# Design review: a nanobody against a Pseudoalteromonas DUF1330 domain-containing protein

Target sequence: MYEMLVAMEIHNSERYAKYREAMKPILRQYGGGFSNDFHIAETLLTEGQCQANRLFTIYFPDQASMESFFSDAEYVEVKARYFEDSVSGFDILASYTR

Starting nanobody, numbered sequentially along the chain: QWQLVESGGGLVQAGGSLRLSCTASGFTDRIYEAGWYRQTAGNEREWVAWINKKGITAYADSVKGRFTISRDNAKNTVYLQMNSLKPEDTAVYYCAAFVRTRGGWRMHRYWGQGTPVTVSS

In silico complex, binder last:
């Protein structure tokens, strides 16, 4: 499994929820999913400019599947519609094989 | 001073063309991915076009075949070529981008101030 740990600052929770609802079926078509998903109560220390309020791990069978998912035409439309206007920033804290 | 600066808006007759530009000013900052949005009075902002770091593009159905998004990474600039313009395309057009800081792993979202486009019938 190829997995990424992502910290994210969401400024529109309702629109972001629509993003998750729309993207999950597409993500499953590429064999991907979420293994962890947390709300961050408080950021105590960050070197970033992002005040993350969401932390999650997203996985794929391999890195090629990850790249194909993020370039999928249907996913790109979902991202542009819901993600771009709900997320202020994000940090990919780690990527790894497990 | 990190900012996105849009230009190229204006008044044009239906059937005409305009080219919008969006430049990220900031010597060290690079556009990771970007999009164009538009808004009419009293309505929510509508997505128009998107481009990723590899140049893969997507468009809203209402503009497919008429609008083309492109980028020039050397100039840190994103373009929207708008052809066959219709009165329905009248809006304030906004550029939005995730910009990668030096070091490459942190992404921050920026919005431009908007550029008005009016398409007369």
């Amino acid at each position: 499994m190829y997995e990424m740990l992502v910290a994210m600052e969401i400024h529109n929770s309702e629109r972001y929820a629509k993003y998750r609802e729309a993207m999950k079926p597409i993500l499953r078509q590429y064999g991907g999913g979420f293994s962890n998903d947390f709300h961050i109560a408080e950021t105590l220390l960050t070197e970033g400019q992002c005040q993350a309020n969401r932390l999650f791990t997203i996985y794929f069978p391999d890195q090629a599947s990850m790249e194909s998912f993020f370039s999928d035409a249907e996913y790109v439309e979902v991202k542009a519609r819901y993600f771009e206007d709900s997320v202020s920033g994000f940090d990919i804290l780690a990527s790894y094989t497990r | 001073q990190w900012q996105l600066v849009e230009s190229g808006g204006g008044l044009v007759q239906a059937g005409g063309s305009l080219r919008l530009s969006c430049t990220a000013s900031g010597f060290t900052d690079r556009i990771y991915e970007a999009g164009w949005y538009r808004q009419t009075a009293g309505n929510e902002r509508e997505w128009v076009a998107w481009i990723n770091k590899k140049g893969i593009t997507a468009y809203a159905d209402s503009v497919k075949g008429r609008f083309t998004i492109s980028r020039d990474n050397a100039k840190n600039t994103v373009y929207l070529q708008m052809n066959s313009l219709k009165p329905e395309d009248t809006a304030v057009y906004y550029c939005a981008a995730f910009v990668r800081t030096r070091g490459g792993w942190r992404m921050h979202r920026y919005w431009g101030q908007g550029t008005p486009v009016t398409v007369s019938s």

All structures and changes in binding described here were predicted by computation, and none was measured experimentally.

## 1. Positions 58 and 105

Tryptophan in place of the binder's Ala58 (CDR2), with histidine in place of Trp105 (CDR3), was predicted to be neutral. Ala58 had rested against target Val76; Trp58 also reached Ala73 and Ser71, hydrogen-bonding to the latter's backbone. Position 105 only grazed the target strand around Asp91 either way. The starting design remained the baseline.

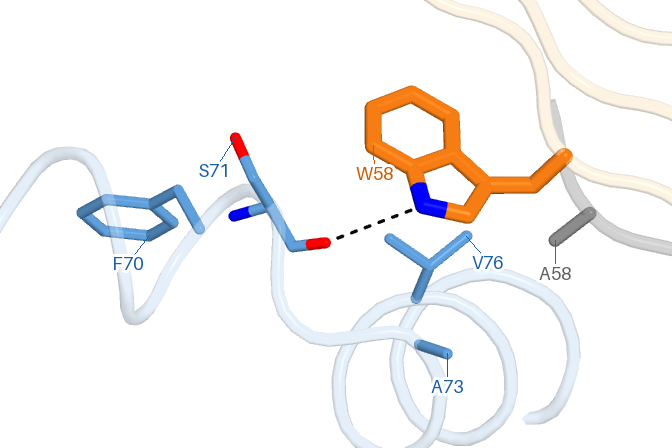
Tryptophan in place of Ala58 near target Ser71, Ala73 and Val76, with the old side chain gray, the new one orange and target residues blue. Here and below, any dashes link polar atoms that lie close in one sampled model; the text follows the consensus of the predictions, so the two can differ.

## 2. Position 106

Asparagine in place of Arg106 in CDR3 left computed binding about level. A salt bridge to target Glu47 and packing on Gly48 gave way to packing on Gln49 and a hydrogen bond to Asp91, apparently an even exchange.

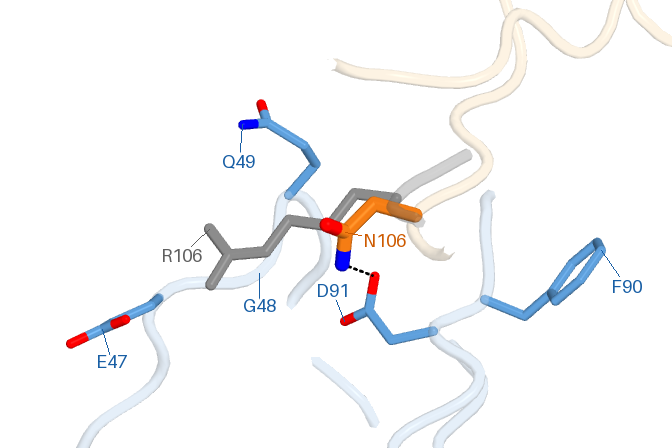
Asparagine in place of Arg106, with target Glu47, Gln49 and Asp91.

## 3. Positions 52 and 58

A variant with threonine in place of Asn52 and valine in place of Ala58 ranked alongside the baseline. Thr52 settled against target Val76, and Val58 extended to Glu77. Binder Trp47 gained target Arg81 while binder Trp50 lost Val76, suggesting that packing was mostly redistributed.

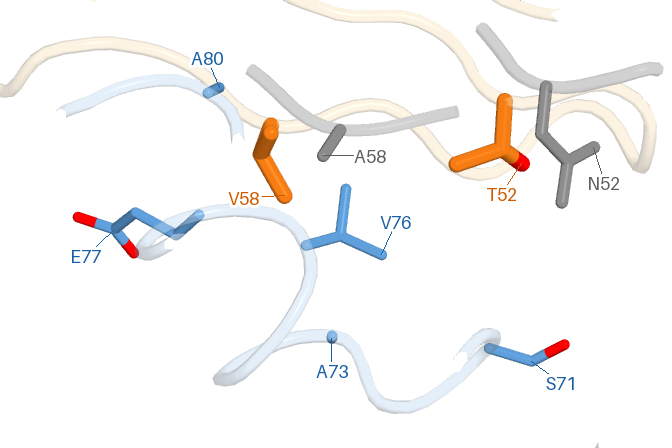
Threonine in place of Asn52 and valine in place of Ala58, near target Val76 and Glu77.

## 4. Position 58

Aspartate in place of Ala58 was predicted to be deleterious. The variant could not be placed reliably, so its contacts were unknown. A carboxylate may have been poorly suited to the spot beside the target's hydrophobic Val76.

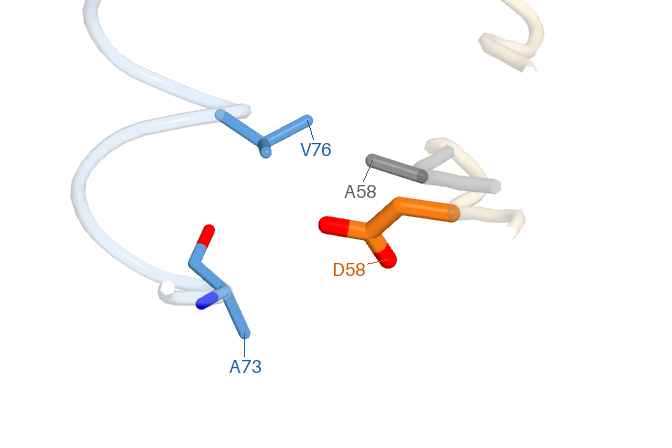
Aspartate in place of Ala58, with target Ala73 and Val76.

## 5. Positions 56 and 106

With phenylalanine in place of Ile56 (CDR2) and histidine in place of Arg106, computed binding held steady. Phe56 only brushed target Ser71 and Val76. His106, like asparagine earlier, traded the salt bridge with target Glu47 for a hydrogen bond to Asp91, so that bridge appeared replaceable.

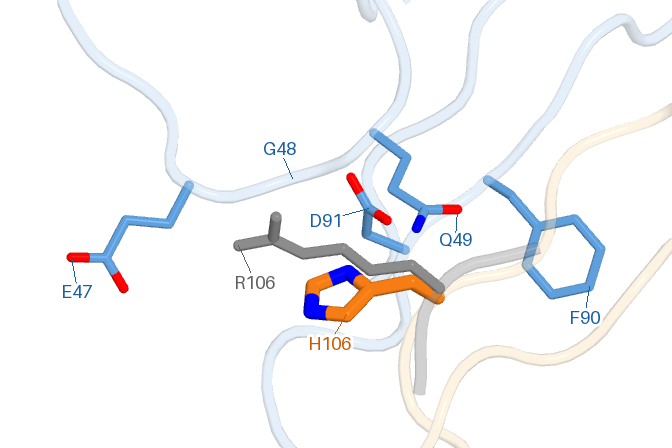
Histidine in place of Arg106, with target Glu47, Gly48, Gln49 and Asp91.

## 6. Position 110

Arginine in place of Tyr110 in CDR3 improved the modelled interface and became the baseline. Tyr110 had scarcely met target Gln49, and Arg110 found no lasting partner. Elsewhere, binder Arg106 gained packing on target Cys50, and binder Glu44 lost its salt bridge to target Arg15. These contacts did not explain the gain.

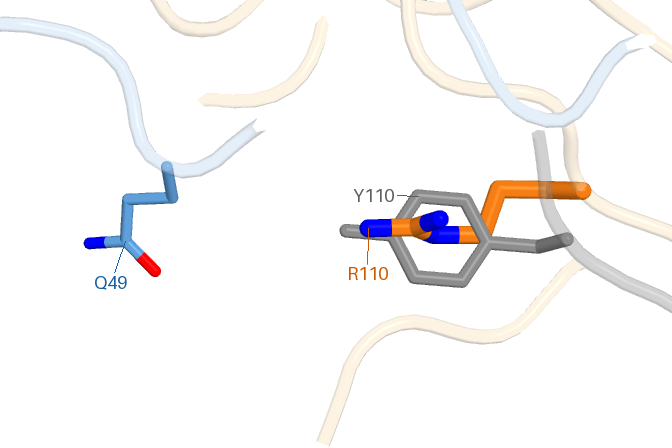
Arginine in place of Tyr110, with target Gln49.

## 7. Positions 107 and 108

Glycine in place of Met107 and tyrosine in place of His108, both in CDR3, ranked worse. Met107 had packed against target Phe90 and Ile92 and shared a backbone hydrogen bond with Phe90, whereas His108 had been peripheral. Neither new residue held a steady contact, and the nanobody shifted on the target.

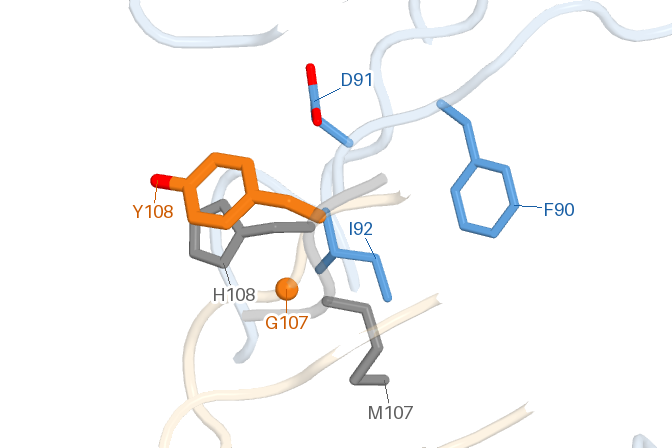
Glycine in place of Met107 and tyrosine in place of His108 near target Phe90, Asp91 and Ile92, with the old binder overlaid on the new pose.

## 8. Position 107

Glycine in place of Met107, alone, lowered computed binding. The packing and backbone bond to target Phe90 disappeared, and the binder again moved, its Phe98 leaving target Phe83 and reaching Ile92. The methionine side chain probably helped seat CDR3 against this strand.

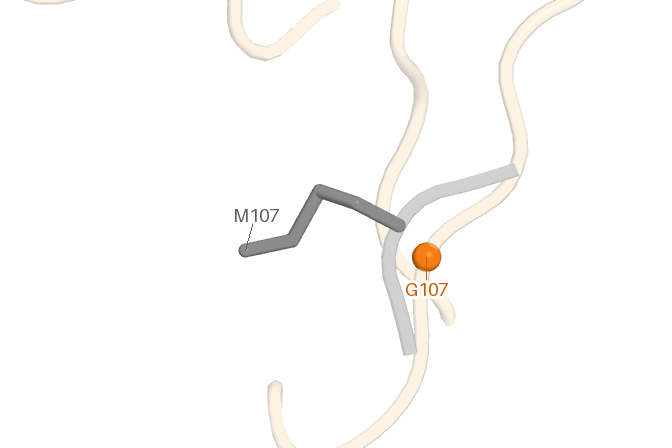
Glycine in place of Met107, with the old binder overlaid on the new pose and no target residue near enough to draw.

## 9. Positions 98 and 109

Isoleucine in place of Phe98 and leucine in place of Arg109, both in CDR3, made no clear difference to the ranking. Ile98 lost the aromatic packing against target Phe83 and Phe90. Leu109 gave up a salt bridge to target Glu84 and a backbone bond to Ser88, but reached Phe90. New contacts from binder framework residues Tyr37, Glu44 and Trp47 may have compensated.

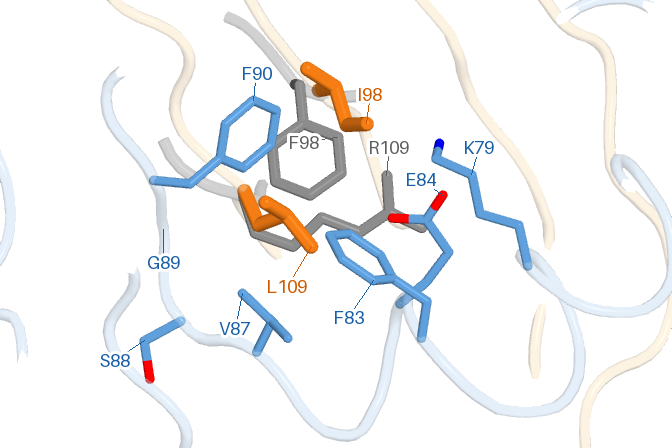
Isoleucine in place of Phe98 and leucine in place of Arg109, with target Phe83, Glu84, Ser88 and Phe90.

## 10. Positions 105 and 109

Arginine in place of Trp105, with serine in place of Arg109, was predicted to stabilize the complex, and both were kept. Arg105 formed a salt bridge with target Asp91, where tryptophan had only packed. Ser109 lost the bridge to target Glu84 but retained the backbone bond to Ser88. Charge pairing at Asp91 plausibly helped, though neither replacement was tested alone.

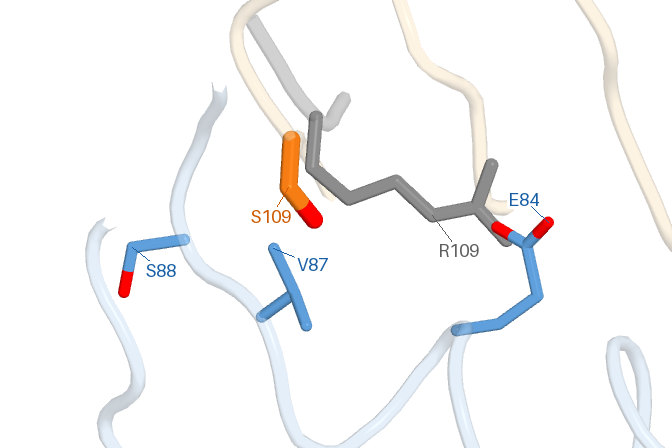
Serine in place of Arg109, with target Glu84, Val87 and Ser88.

## 11. Positions 33 and 98

With arginine in place of Glu33 (CDR1) and leucine in place of Phe98, the modelled interface deteriorated sharply. Glu33 had paired with target Lys79, and Phe98 had lain against Phe83, Glu84, Val87 and Phe90. The binder relocated, its Arg33 bridging to target Asp72 and Glu74 and its Leu98 touching Glu74. Repulsion from Lys79 was a possible cause, inseparable here from the loss of the ring.

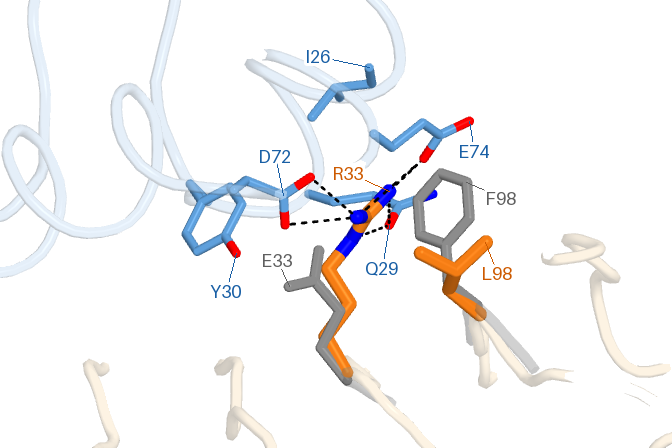
Arginine in place of Glu33 and leucine in place of Phe98 near target Gln29, Tyr30, Asp72 and Glu74, with the old binder overlaid on the new pose.

## 12. Positions 50 and 106

Valine in place of Trp50 (CDR2) and methionine in place of Arg106 sent computed binding down. Val50 kept target Ala80 but lost Val76 and a hydrogen bond to Glu84. Arg106 had by now acquired a polar network with target Glu9, Gln49, Gln51 and Asp91. Met106 abandoned it and took over binder Met107's contacts with target Phe90, suggesting that the loop had slipped by a residue.

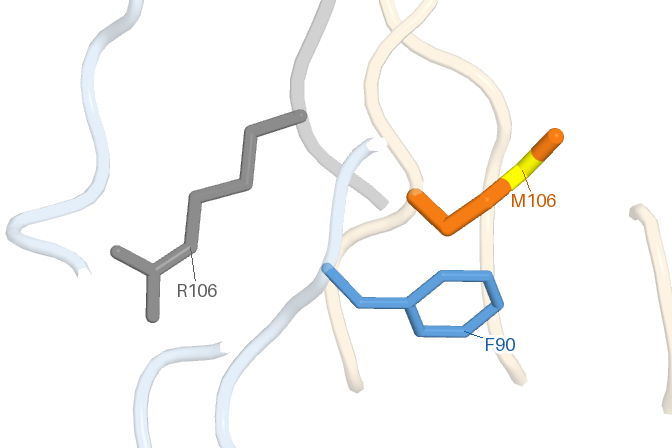
Methionine in place of Arg106 near target Phe90, with the old binder overlaid on the new pose.

## 13. Positions 56 and 107

Leucine in place of Ile56 and threonine in place of Met107 were predicted to destabilize the complex. Position 56 remained marginal, and Thr107 preserved both kinds of contact with target Phe90. Binder Arg106 lost packing on target Glu9, but the contacts offered no clear explanation.

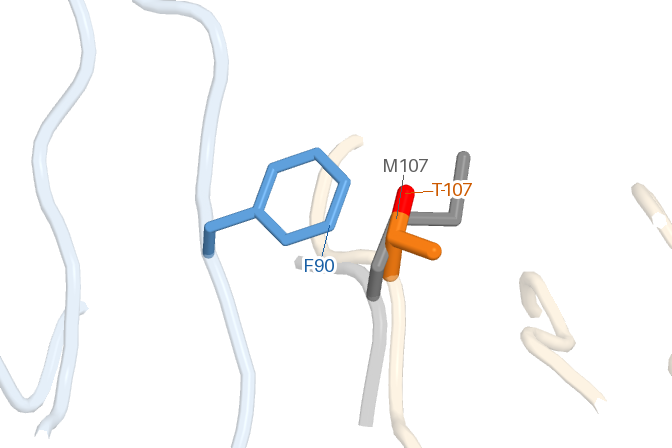
Threonine in place of Met107, with target Phe90.

## 14. Position 58

Leucine in place of Ala58 ranked far worse. Alanine had only skimmed target Val76 in this baseline; leucine pressed against Ala73 and Val76, while binder Arg106 lost packing on target Glu9 and Gly89. Bulk alone was an unconvincing reason, since the earlier variant containing Trp58 had been tolerated.

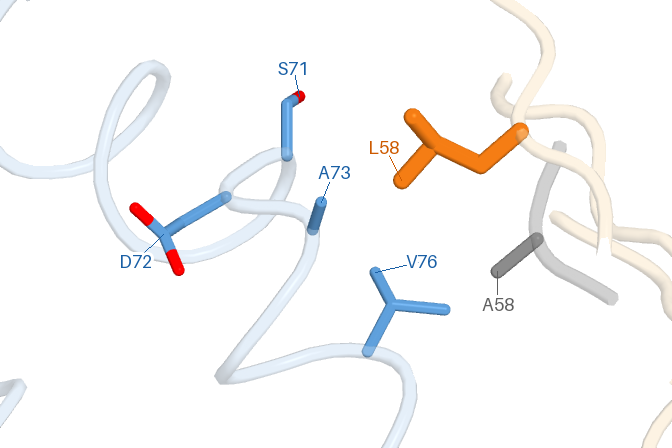
Leucine in place of Ala58, with target Ala73 and Val76.

## 15. Positions 33 and 98

With aspartate in place of Glu33 and tryptophan in place of Phe98, computed binding went up, setting a new baseline. The shorter acid kept the bridge to target Lys79 without sitting close to the like-charged Glu84. Trp98 added packing on target Ser88 and Gly89 and a hydrogen bond to Glu84, while binder Arg106 gained a bridge to target Asp91. Either replacement could have been responsible.

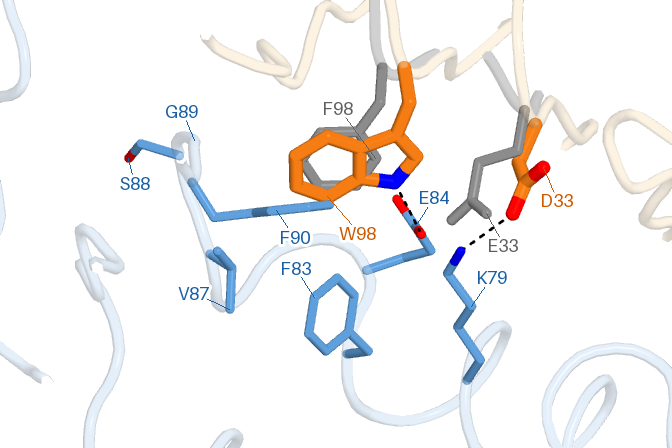
Aspartate in place of Glu33 and tryptophan in place of Phe98, with target Lys79, Phe83, Glu84 and Phe90.

## 16. Position 108

Tyrosine in place of His108 was predicted to be strongly deleterious. Both residues made only glancing contact around target Ser88 and Gly89. Binder Arg105 lost its bridge to target Asp91, so the larger ring may have disturbed the loop indirectly.

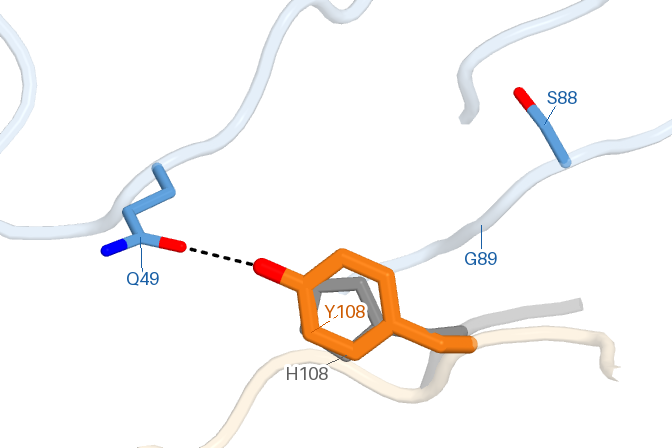
Tyrosine in place of His108, with target Gln49, Ser88 and Gly89.

## 17. Positions 105 and 107

Serine in place of Arg105 and threonine in place of Met107 drove computed binding far down. Ser105 hydrogen-bonded to target Asp91, but the salt bridges to it from binder positions 105 and 106 both vanished. Thr107 still held target Phe90. Lost charge pairing was a plausible cause, although threonine may have contributed.

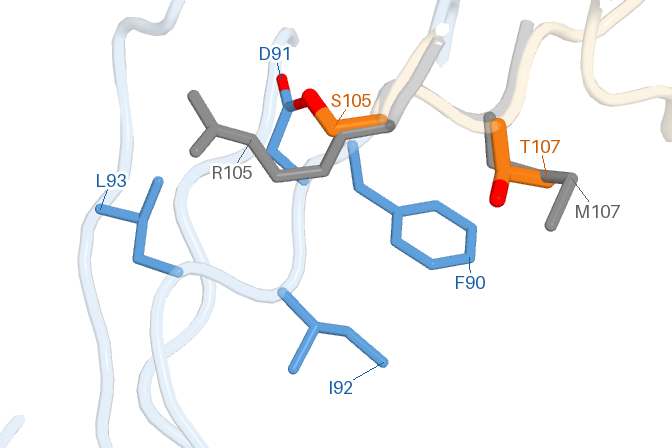
Serine in place of Arg105 and threonine in place of Met107, with target Phe90 and Asp91.

## 18. Positions 58 and 98

Valine in place of Ala58 and glutamate in place of Trp98 were predicted to be beneficial and entered the baseline. Val58 packed against Ala73, Val76 and Glu77 on the target helix. Glu98 exchanged broad aromatic packing for a salt bridge to target Lys79, despite lying near Glu84, to which binder Ser109 gained a hydrogen bond. Valine had appeared in a neutral pair earlier, but neither effect was isolated.

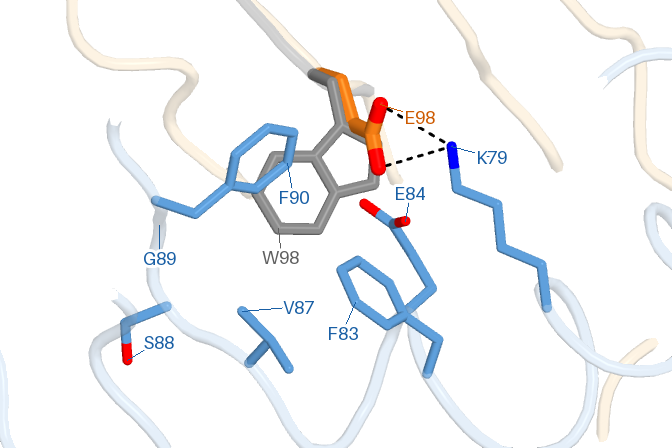
Glutamate in place of Trp98, with target Lys79, Phe83, Glu84 and Phe90.

## 19. Positions 56 and 107

With valine in place of Ile56 and glycine in place of Met107, the modelled interface deteriorated. Position 56 switched from target Ser71 to Ala73. Gly107 kept the backbone bond to target Phe90 but lost the packing, and binder Arg106 lost its bonds to target Glu9 and Gln51. This again suggested a role for the methionine side chain.

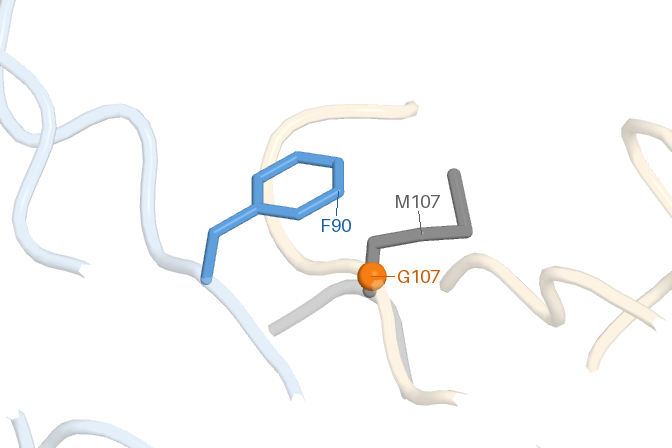
Glycine in place of Met107, with target Phe90.

## The final design and what the target favors

Variant 18 was the best design and ranked far better than the start. It carried Asp33, Val58, Glu98, Arg105, Ser109 and Arg110, and its interface was predicted with confidence.

Final sequence: QWQLVESGGGLVQAGGSLRLSCTASGFTDRIYDAGWYRQTAGNEREWVAWINKKGITVYADSVKGRFTISRDNAKNTVYLQMNSLKPEDTAVYYCAAEVRTRGGRRMHSRWGQGTPVTVSS

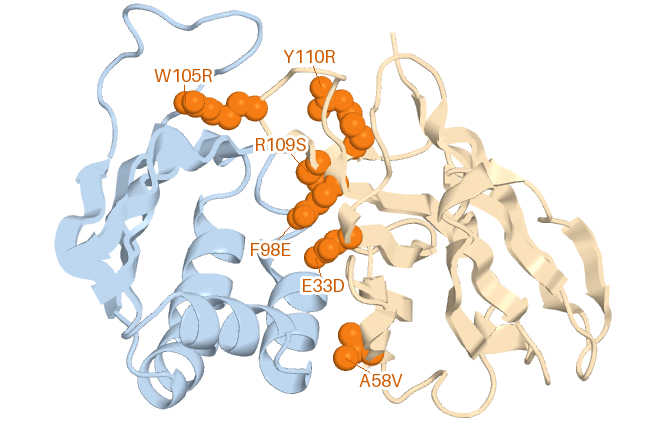
The final complex, with the target pale blue, the binder pale orange and side chains that differ from the start as orange spheres.

The predictions favored a CDR3 paired backbone to backbone with the target strand, through binder Met107 at Phe90 and binder Ser109 at Ser88. Later baselines favored arginines at 105 and 106 near the target's acidic Glu9 and Asp91, although only Arg106 retained those bridges in the final model. Position 110 favored arginine over tyrosine for reasons the contacts did not reveal.

Along the target helix, the predictions favored acids at binder positions 33 and 98 facing Lys79, with tryptophan also workable at 98. Binder Trp47, Trp50 and Val58 supplied nonpolar packing from target Ala73 to Glu84, and framework Glu44 and Arg45 paired with target Arg15 and Asp85.

The predictions argued against aspartate or leucine at binder position 58, glycine at 107 and tyrosine at 108. Threonine at 107, serine at 105, arginine at 33 with leucine at 98, and valine at 50 with methionine at 106 were also disfavored, though tested only in pairs.